# Designing a minibinder for a 2Fe-2S domain protein

The target is a 2Fe-2S iron-sulfur cluster binding domain-containing protein from a Gammaproteobacteria bacterium.

Target sequence: MPVVIYIDADDTRHEIDVEAGYSLMEGAFNHRLKGMLAECGGAAACGTCHSYIEAGWLERLPTIEDLEEAMLCAVPGRRSNSRLACQIRVTEDLDGIILRIADN

Starting binder sequence: SYERKAKREVENLIEKFSKRYARILGLLLDEFWRDREFREAVRDLVEAEERGDERRAFEAKVRISLIMIKRVKEYERRQ

Predicted complex (target, then binder):
Amino acid sequence: MPVVIYIDADDTRHEIDVEAGYSLMEGAFNHRLKGMLAECGGAAACGTCHSYIEAGWLERLPTIEDLEEAMLCAVPGRRSNSRLACQIRVTEDLDGIILRIADN
Amino acid sequence: SYERKAKREVENLIEKFSKRYARILGLLLDEFWRDREFREAVRDLVEAEERGDERRAFEAKVRISLIMIKRVKEYERRQ
Repeated sequence: MPVVIYIDADDTRHEIDVEAGYSLMEGAFNHRLKGMLAECGGAAACGTCHSYIEAGWLERLPTIEDLEEAMLCAVPGRRSNSRLACQIRVTEDLDGIILRIADN
Repeated sequence: SYERKAKREVENLIEKFSKRYARILGLLLDEFWRDREFREAVRDLVEAEERGDERRAFEAKVRISLIMIKRVKEYERRQ
């Protein structure tokens, strides 16, 4: 089972088992991690799953699609390693991925 | 003035795009202003920000950004 490492807004590290097929947002939200608000329930409509992907992992992720790009342009604090956690499905290849939950 | 604020908002938004888009957006800037849907979305953004309506401002920014992305992709297909 893939392990996802979340660093929350308080700088606390969480190692969460997330079944492949769930999103990175669902892993954090279902474990009630601080800062993963998911106001739109993962519909990619609100930007409250904004996260920063740690170096080495960013290039393994699927290309940012148009809606995600548009939303990232609208969120405060976008960086080059920003992604919306609801748009990334956990796969076995992502076992050990590290992301920081943005100030959502 | 509305015109100064609208231009500033659009420029600020373009600065948020990834590098993939930024060069082409600069080439297309004047064309965006001829698009009625773009002008309506920018007006919605300016009005939302004047009211402090963060949700409507976010939605307007997304609409503007999608129009821009569409035009960039059309430009790329013609090259």

All structures and binding outcomes here are computed predictions, not laboratory measurements.

## The binder's loop and nearby helices

What follows from changing binder phenylalanine 17 to aspartate and arginine 55 to tyrosine?

Prediction: The variant is far inferior by the score to the starting design, which remains the template, the best design so far. Loop residue Phe17 lies against target Glu69 and Cys73, while Arg55 in helix 4 has no steady contact. The variant cannot be placed reliably. Aspartate might repel Glu69, but either edit could be responsible.

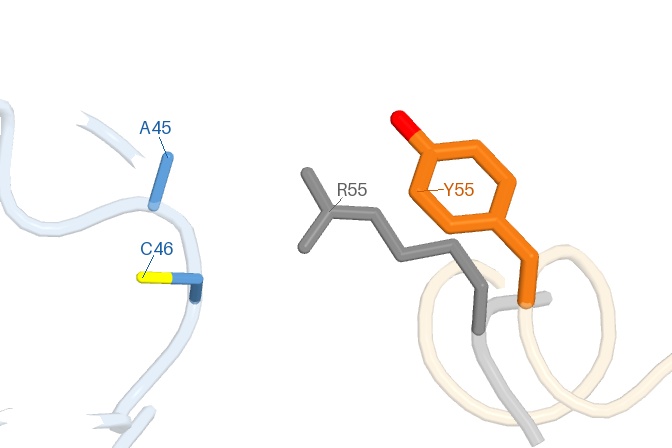
Arginine 55 to tyrosine, overlaid on the template's pose near target Ala45 and Cys46, with the old side chain gray, the new one orange and target residues blue. Throughout, dashed lines are the polar contacts of just the one model drawn; the text goes by what most predictions agree on, which may be fewer bonds.

What about binder phenylalanine 17 to methionine with tyrosine 21 to aspartate?

Prediction: This pair is predicted to bind better and becomes the template. Met17 keeps the contact with target Cys73, but positions 17 and 21 (helix 2) both lose touch with target Glu69. Flexible, nonpolar methionine may suit the cysteine, although this round cannot separate the edits.

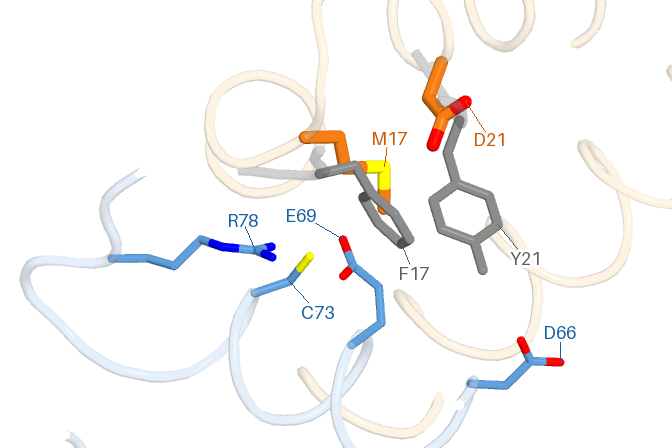
Phenylalanine 17 to methionine and tyrosine 21 to aspartate, with target Asp66, Glu69, Cys73 and Arg78.

How does the binder fare with methionine 17 to threonine and serine 65 to methionine?

Prediction: It is far inferior by the score. Thr17 only grazes target Cys73, while Met65 in helix 4 adds Cys73 to the serine's contact with target Ala70. Threonine may be too short, or methionine too bulky.

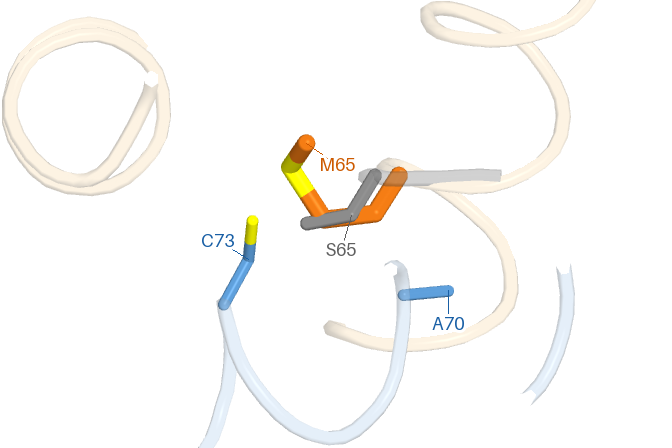
Serine 65 to methionine, with target Ala70 and Cys73.

## Helix 4 and its surroundings

What does changing binder isoleucine 69 to tryptophan do?

Prediction: Much worse binding is expected. Ile69 nestles against target Asp66, Glu69 and Ala70, whereas the tryptophan variant has no dependable pose. The large indole ring probably cannot fit where the helices meet.

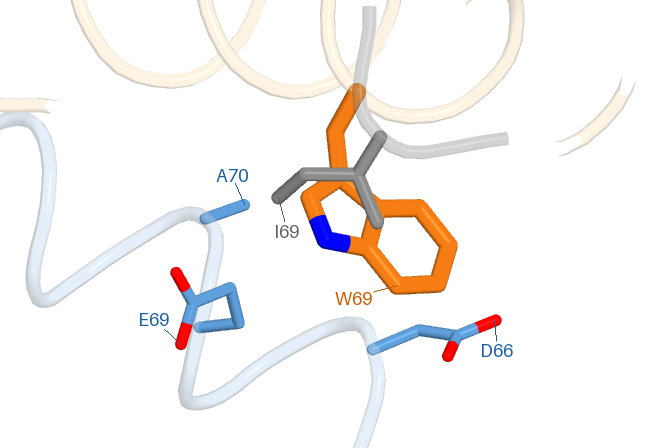
Isoleucine 69 to tryptophan, with target Asp66, Glu69 and Ala70.

What happens with binder leucine 13 to methionine and valine 62 to glutamine?

Prediction: The variant is predicted to bind far worse, and its placement is uncertain. In the template, Leu13 in helix 1 brushes target Cys73, and Val62 covers target Ala70 and Met71. Polar glutamine may suit that hydrophobic patch poorly, though its effect is not isolated.

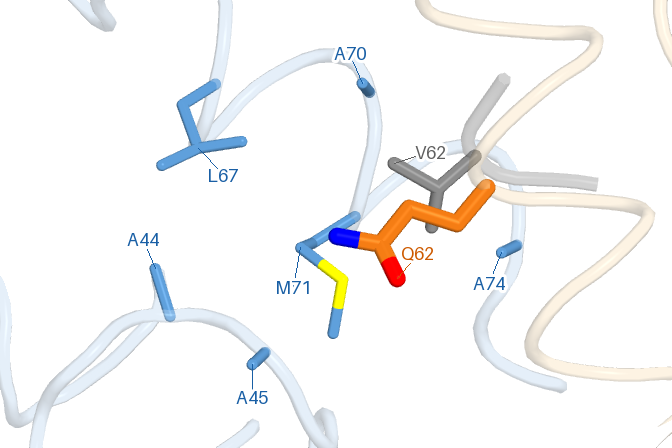
Valine 62 to glutamine, with target residues including Leu67, Ala70, Met71 and Ala74.

How do binder phenylalanine 58 to lysine and lysine 73 to arginine compare with the template?

Prediction: Together they are far inferior by the score, with no trustworthy pose. Phe58 rests on target Cys46, Met71, Ala74 and Val75, and Lys73 forms a salt bridge with target Asp66. Arginine retains that charge, so putting lysine on a nonpolar surface seems the likelier problem.

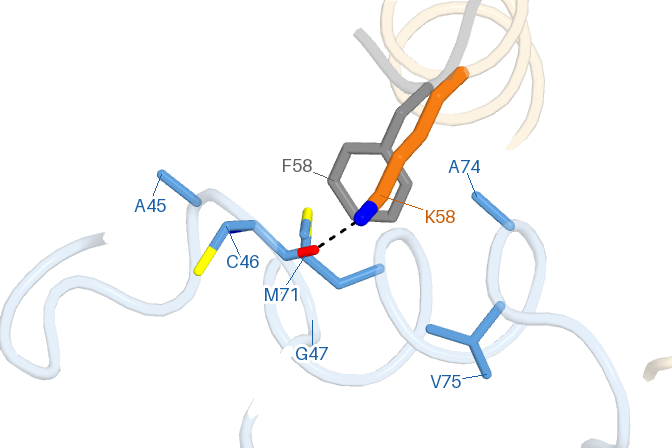
Phenylalanine 58 to lysine, with target residues including Cys46, Met71, Ala74 and Val75.

What results from binder leucine 27 to lysine and serine 65 to leucine?

Prediction: Modelled binding is far worse. Position 27 in helix 2 has no steady target contact either way, while Leu65 reaches beyond target Ala70 to Cys73 and Ala74. Added contact need not help: leucine may crowd the interface, or Lys27 may disturb the binder's fold.

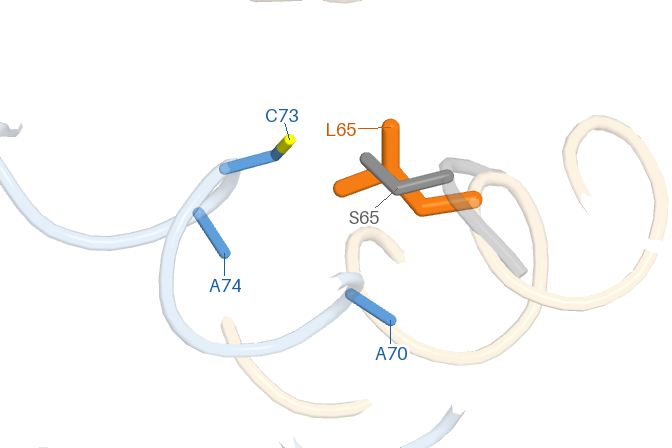
Serine 65 to leucine, with target Ala70, Cys73 and Ala74.

And binder serine 65 to tryptophan with lysine 73 to threonine?

Prediction: This variant is far inferior by the score and cannot be positioned with confidence. Tryptophan puts a large ring where serine meets target Ala70, and threonine removes the charge paired with target Asp66. Either could be costly.

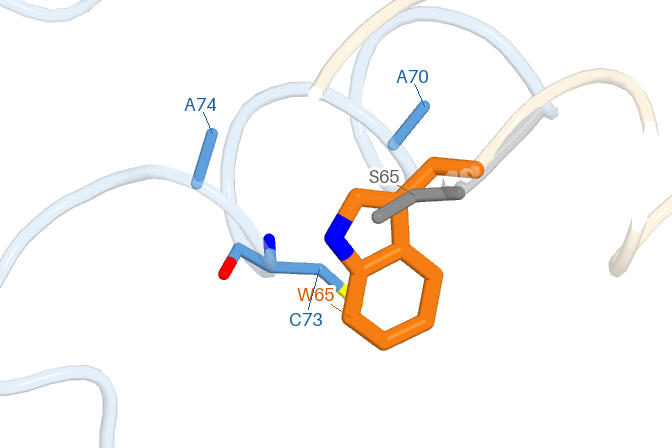
Serine 65 to tryptophan, overlaid on the template's pose, with target Ala70, Cys73 and Ala74.

What is the effect of binder phenylalanine 58 to tryptophan?

Prediction: The variant is predicted to bind worse. Trp58 keeps target Cys46, Met71 and Ala74 but trades Val75 for Ala45. The larger ring seems to be accommodated, with a poorer fit.

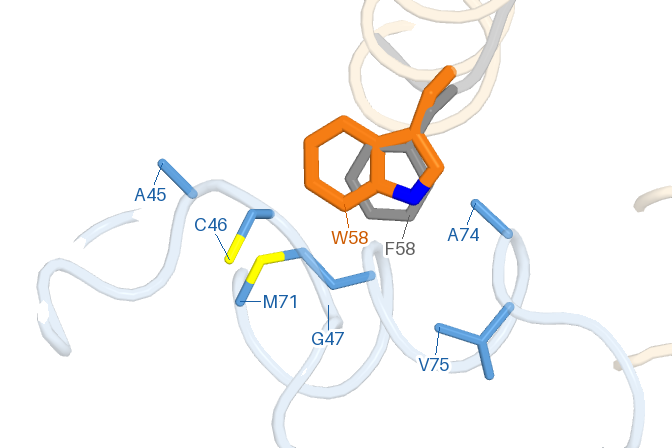
Phenylalanine 58 to tryptophan, with target residues including Ala45, Cys46, Met71 and Val75.

## Around target Cys73 and the acidic patch

What comes of changing binder lysine 16 to alanine and lysine 61 to alanine?

Prediction: The score is about level, and the template stays. Ala16 in helix 1 keeps the contact with target Cys73 and adds a backbone hydrogen bond to target Arg78. Ala61 in helix 4 nearly loses target Ala74, and binder Asp21 now sits near the like-charged target Glu69. Neither lysine appears essential, though gains and losses may cancel.

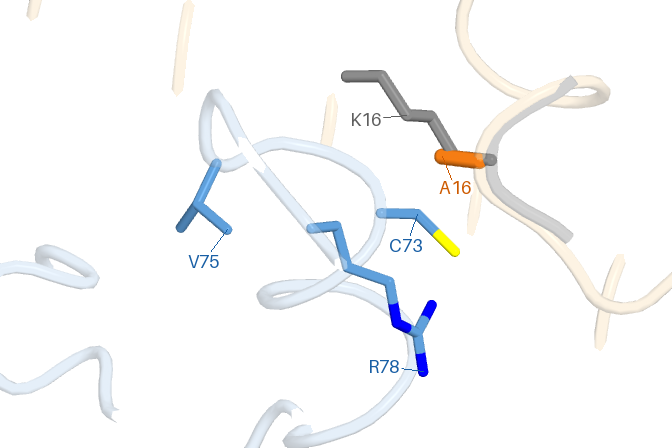
Lysine 16 to alanine, with target Cys73, Val75 and Arg78.

How does binder methionine 17 to tyrosine with lysine 73 to arginine turn out?

Prediction: The pair is far inferior by the score. Tyr17 still meets target Cys73. Arg73 keeps the salt bridge to target Asp66 but not the packing against it, and binder Ile69 loses target Ala70. Helix 4 may sit less snugly, through either edit.

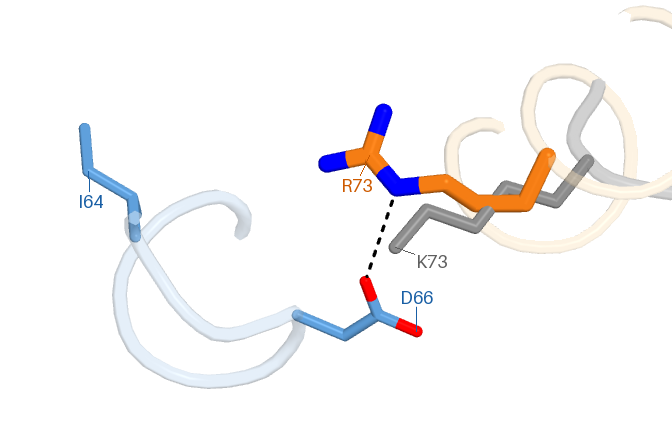
Lysine 73 to arginine, with target Ile64 and Asp66.

What does binder lysine 16 to asparagine do?

Prediction: It is predicted to bind better and gives the new template. Asn16 still lies against target Cys73 and adds hydrogen bonds to the backbone of target Cys73 and Val75, plus a backbone hydrogen bond to Arg78. Its short amide seems well matched to the exposed backbone where the target helix ends. The gain comes despite binder Asp21 approaching target Glu69.

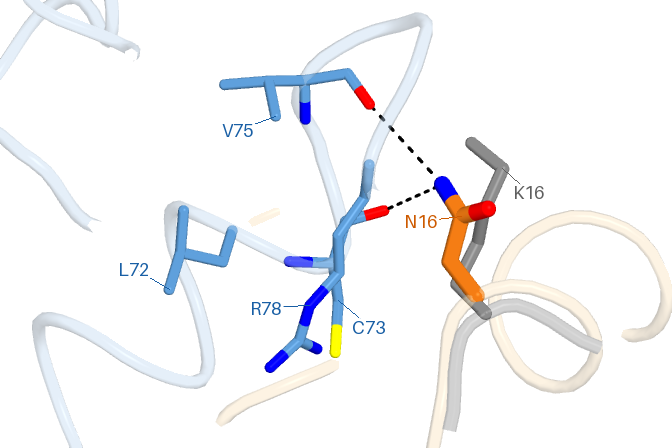
Lysine 16 to asparagine, with target Leu72, Cys73, Val75 and Arg78.

What follows from binder aspartate 21 to tyrosine and leucine 25 to alanine?

Prediction: The variant is superior by the score, and both edits are carried forward. The restored Tyr21 packs against target Glu69 in place of a like charge, and binder Ser18 gains a backbone hydrogen bond to that glutamate. Position 25 in helix 2 has no steady contact before or after. Relief of repulsion is a plausible cause, but Ala25 may contribute indirectly.

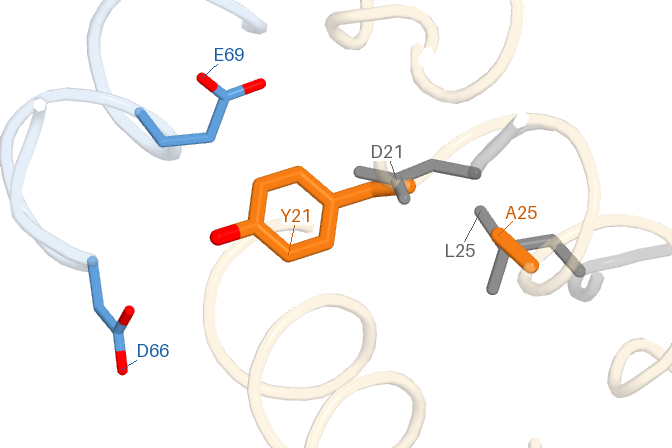
Aspartate 21 to tyrosine and leucine 25 to alanine, with target Asp66 and Glu69.

## The target helix and its adjoining loops

What happens with binder asparagine 16 to glutamine and lysine 61 to phenylalanine?

Prediction: Computed binding is far worse, with no reliable pose. Longer glutamine may misplace the amide that bonds to the target backbone, or rigid phenylalanine may crowd target Ala74, which Lys61 touches.

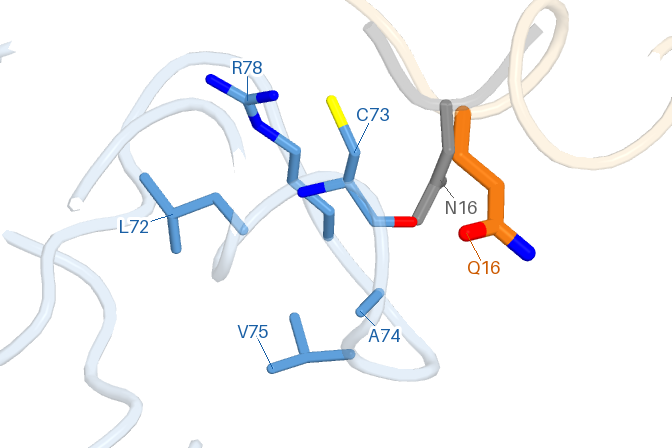
Asparagine 16 to glutamine, overlaid on the template's pose, with target residues including Cys73, Val75 and Arg78.

What about binder asparagine 16 to lysine with phenylalanine 58 to arginine?

Prediction: This pair is far inferior by the score, and its position on the target is unresolved. It removes both the amide at 16 and the ring covering target Cys46, Gly47, Met71 and Ala74. Charged arginine probably suits that nonpolar patch poorly.

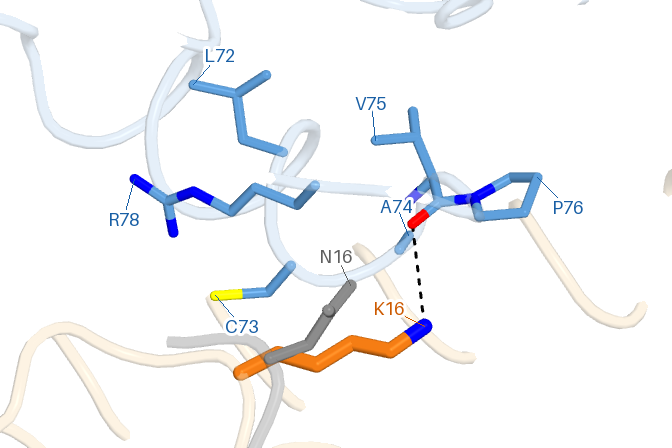
Asparagine 16 to lysine, with target residues including Cys73, Val75, Pro76 and Arg78.

How does binder valine 62 to asparagine fare?

Prediction: The variant is expected to bind far worse and lacks a convincing pose. As with the earlier glutamine, an amide replaces the hydrocarbon against target Ala70 and Met71. This lone edit suggests that the site needs a nonpolar side chain.

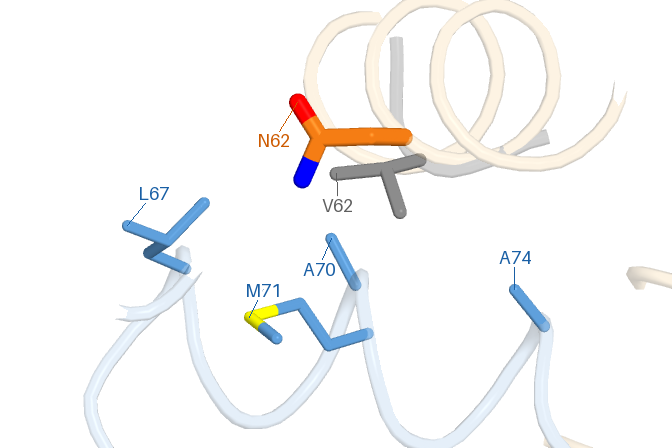
Valine 62 to asparagine, overlaid on the template's pose, with target Leu67, Ala70, Met71 and Ala74.

What does binder asparagine 16 to lysine do alone?

Prediction: It is inferior by the score. Lys16 keeps the contact with target Cys73 and the backbone hydrogen bond to Arg78, but loses the bonds to the Cys73 and Val75 backbone, which probably explain asparagine's advantage. The milder decline suggests that Arg58 added harm in the earlier pair.

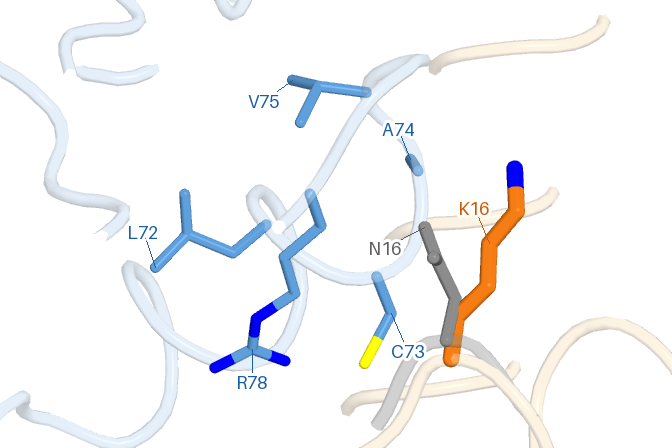
Asparagine 16 to lysine, with target Leu72, Cys73, Ala74, Val75 and Arg78.

What results from binder leucine 13 to phenylalanine?

Prediction: Much worse binding is predicted. Phe13 touches target Cys73 as leucine does, but binder Asn16 loses its packing and hydrogen bond there, and binder Val62 loses target Ala70. A new hydrogen bond from binder Tyr21 to target Asp66 does not compensate. The ring may push neighbouring contacts apart.

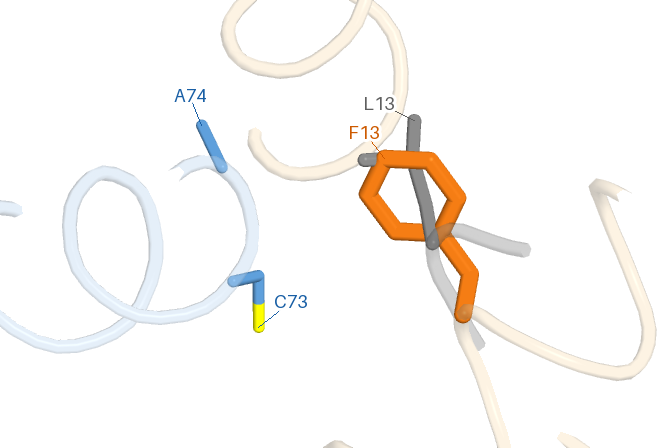
Leucine 13 to phenylalanine, with target Cys73 and Ala74.

## What this target wants

The best design carries lysine 16 to asparagine, phenylalanine 17 to methionine and leucine 25 to alanine. It is far superior to the start by the score, with a confidently predicted interface.

Final binder sequence: SYERKAKREVENLIENMSKRYARIAGLLLDEFWRDREFREAVRDLVEAEERGDERRAFEAKVRISLIMIKRVKEYERRQ

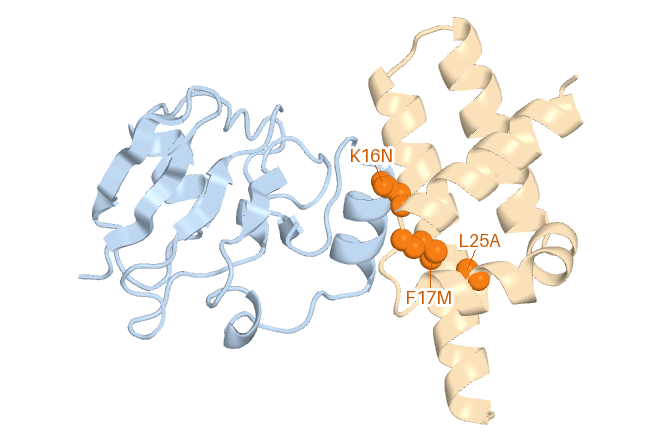
The final complex, with the target pale blue, the binder pale orange and side chains that differ from the start as orange spheres.

The predictions favor close nonpolar packing along the target helix from Asp66 to Ala74. Binder Phe58 covers target Cys46, Gly47, Met71 and Ala74, while binder Val62, Leu66 and Ile69 surround target Ala70. Binder Leu13 and Met17 rest against target Cys73.

The favored polar contacts join binder Asn16 to the backbone of target Cys73 and Val75, binder Ser18 to target Glu69, and binder Lys73 to target Asp66. Binder Tyr21 offers Glu69 an uncharged surface.

The predictions argue against larger rings at binder positions 13, 58 and 69, and against polar amides at 62. With less certainty, because these edits come in pairs, they also disfavor positive charge at 58, bulk at 65, replacing Lys73, and acidic side chains near target Glu69.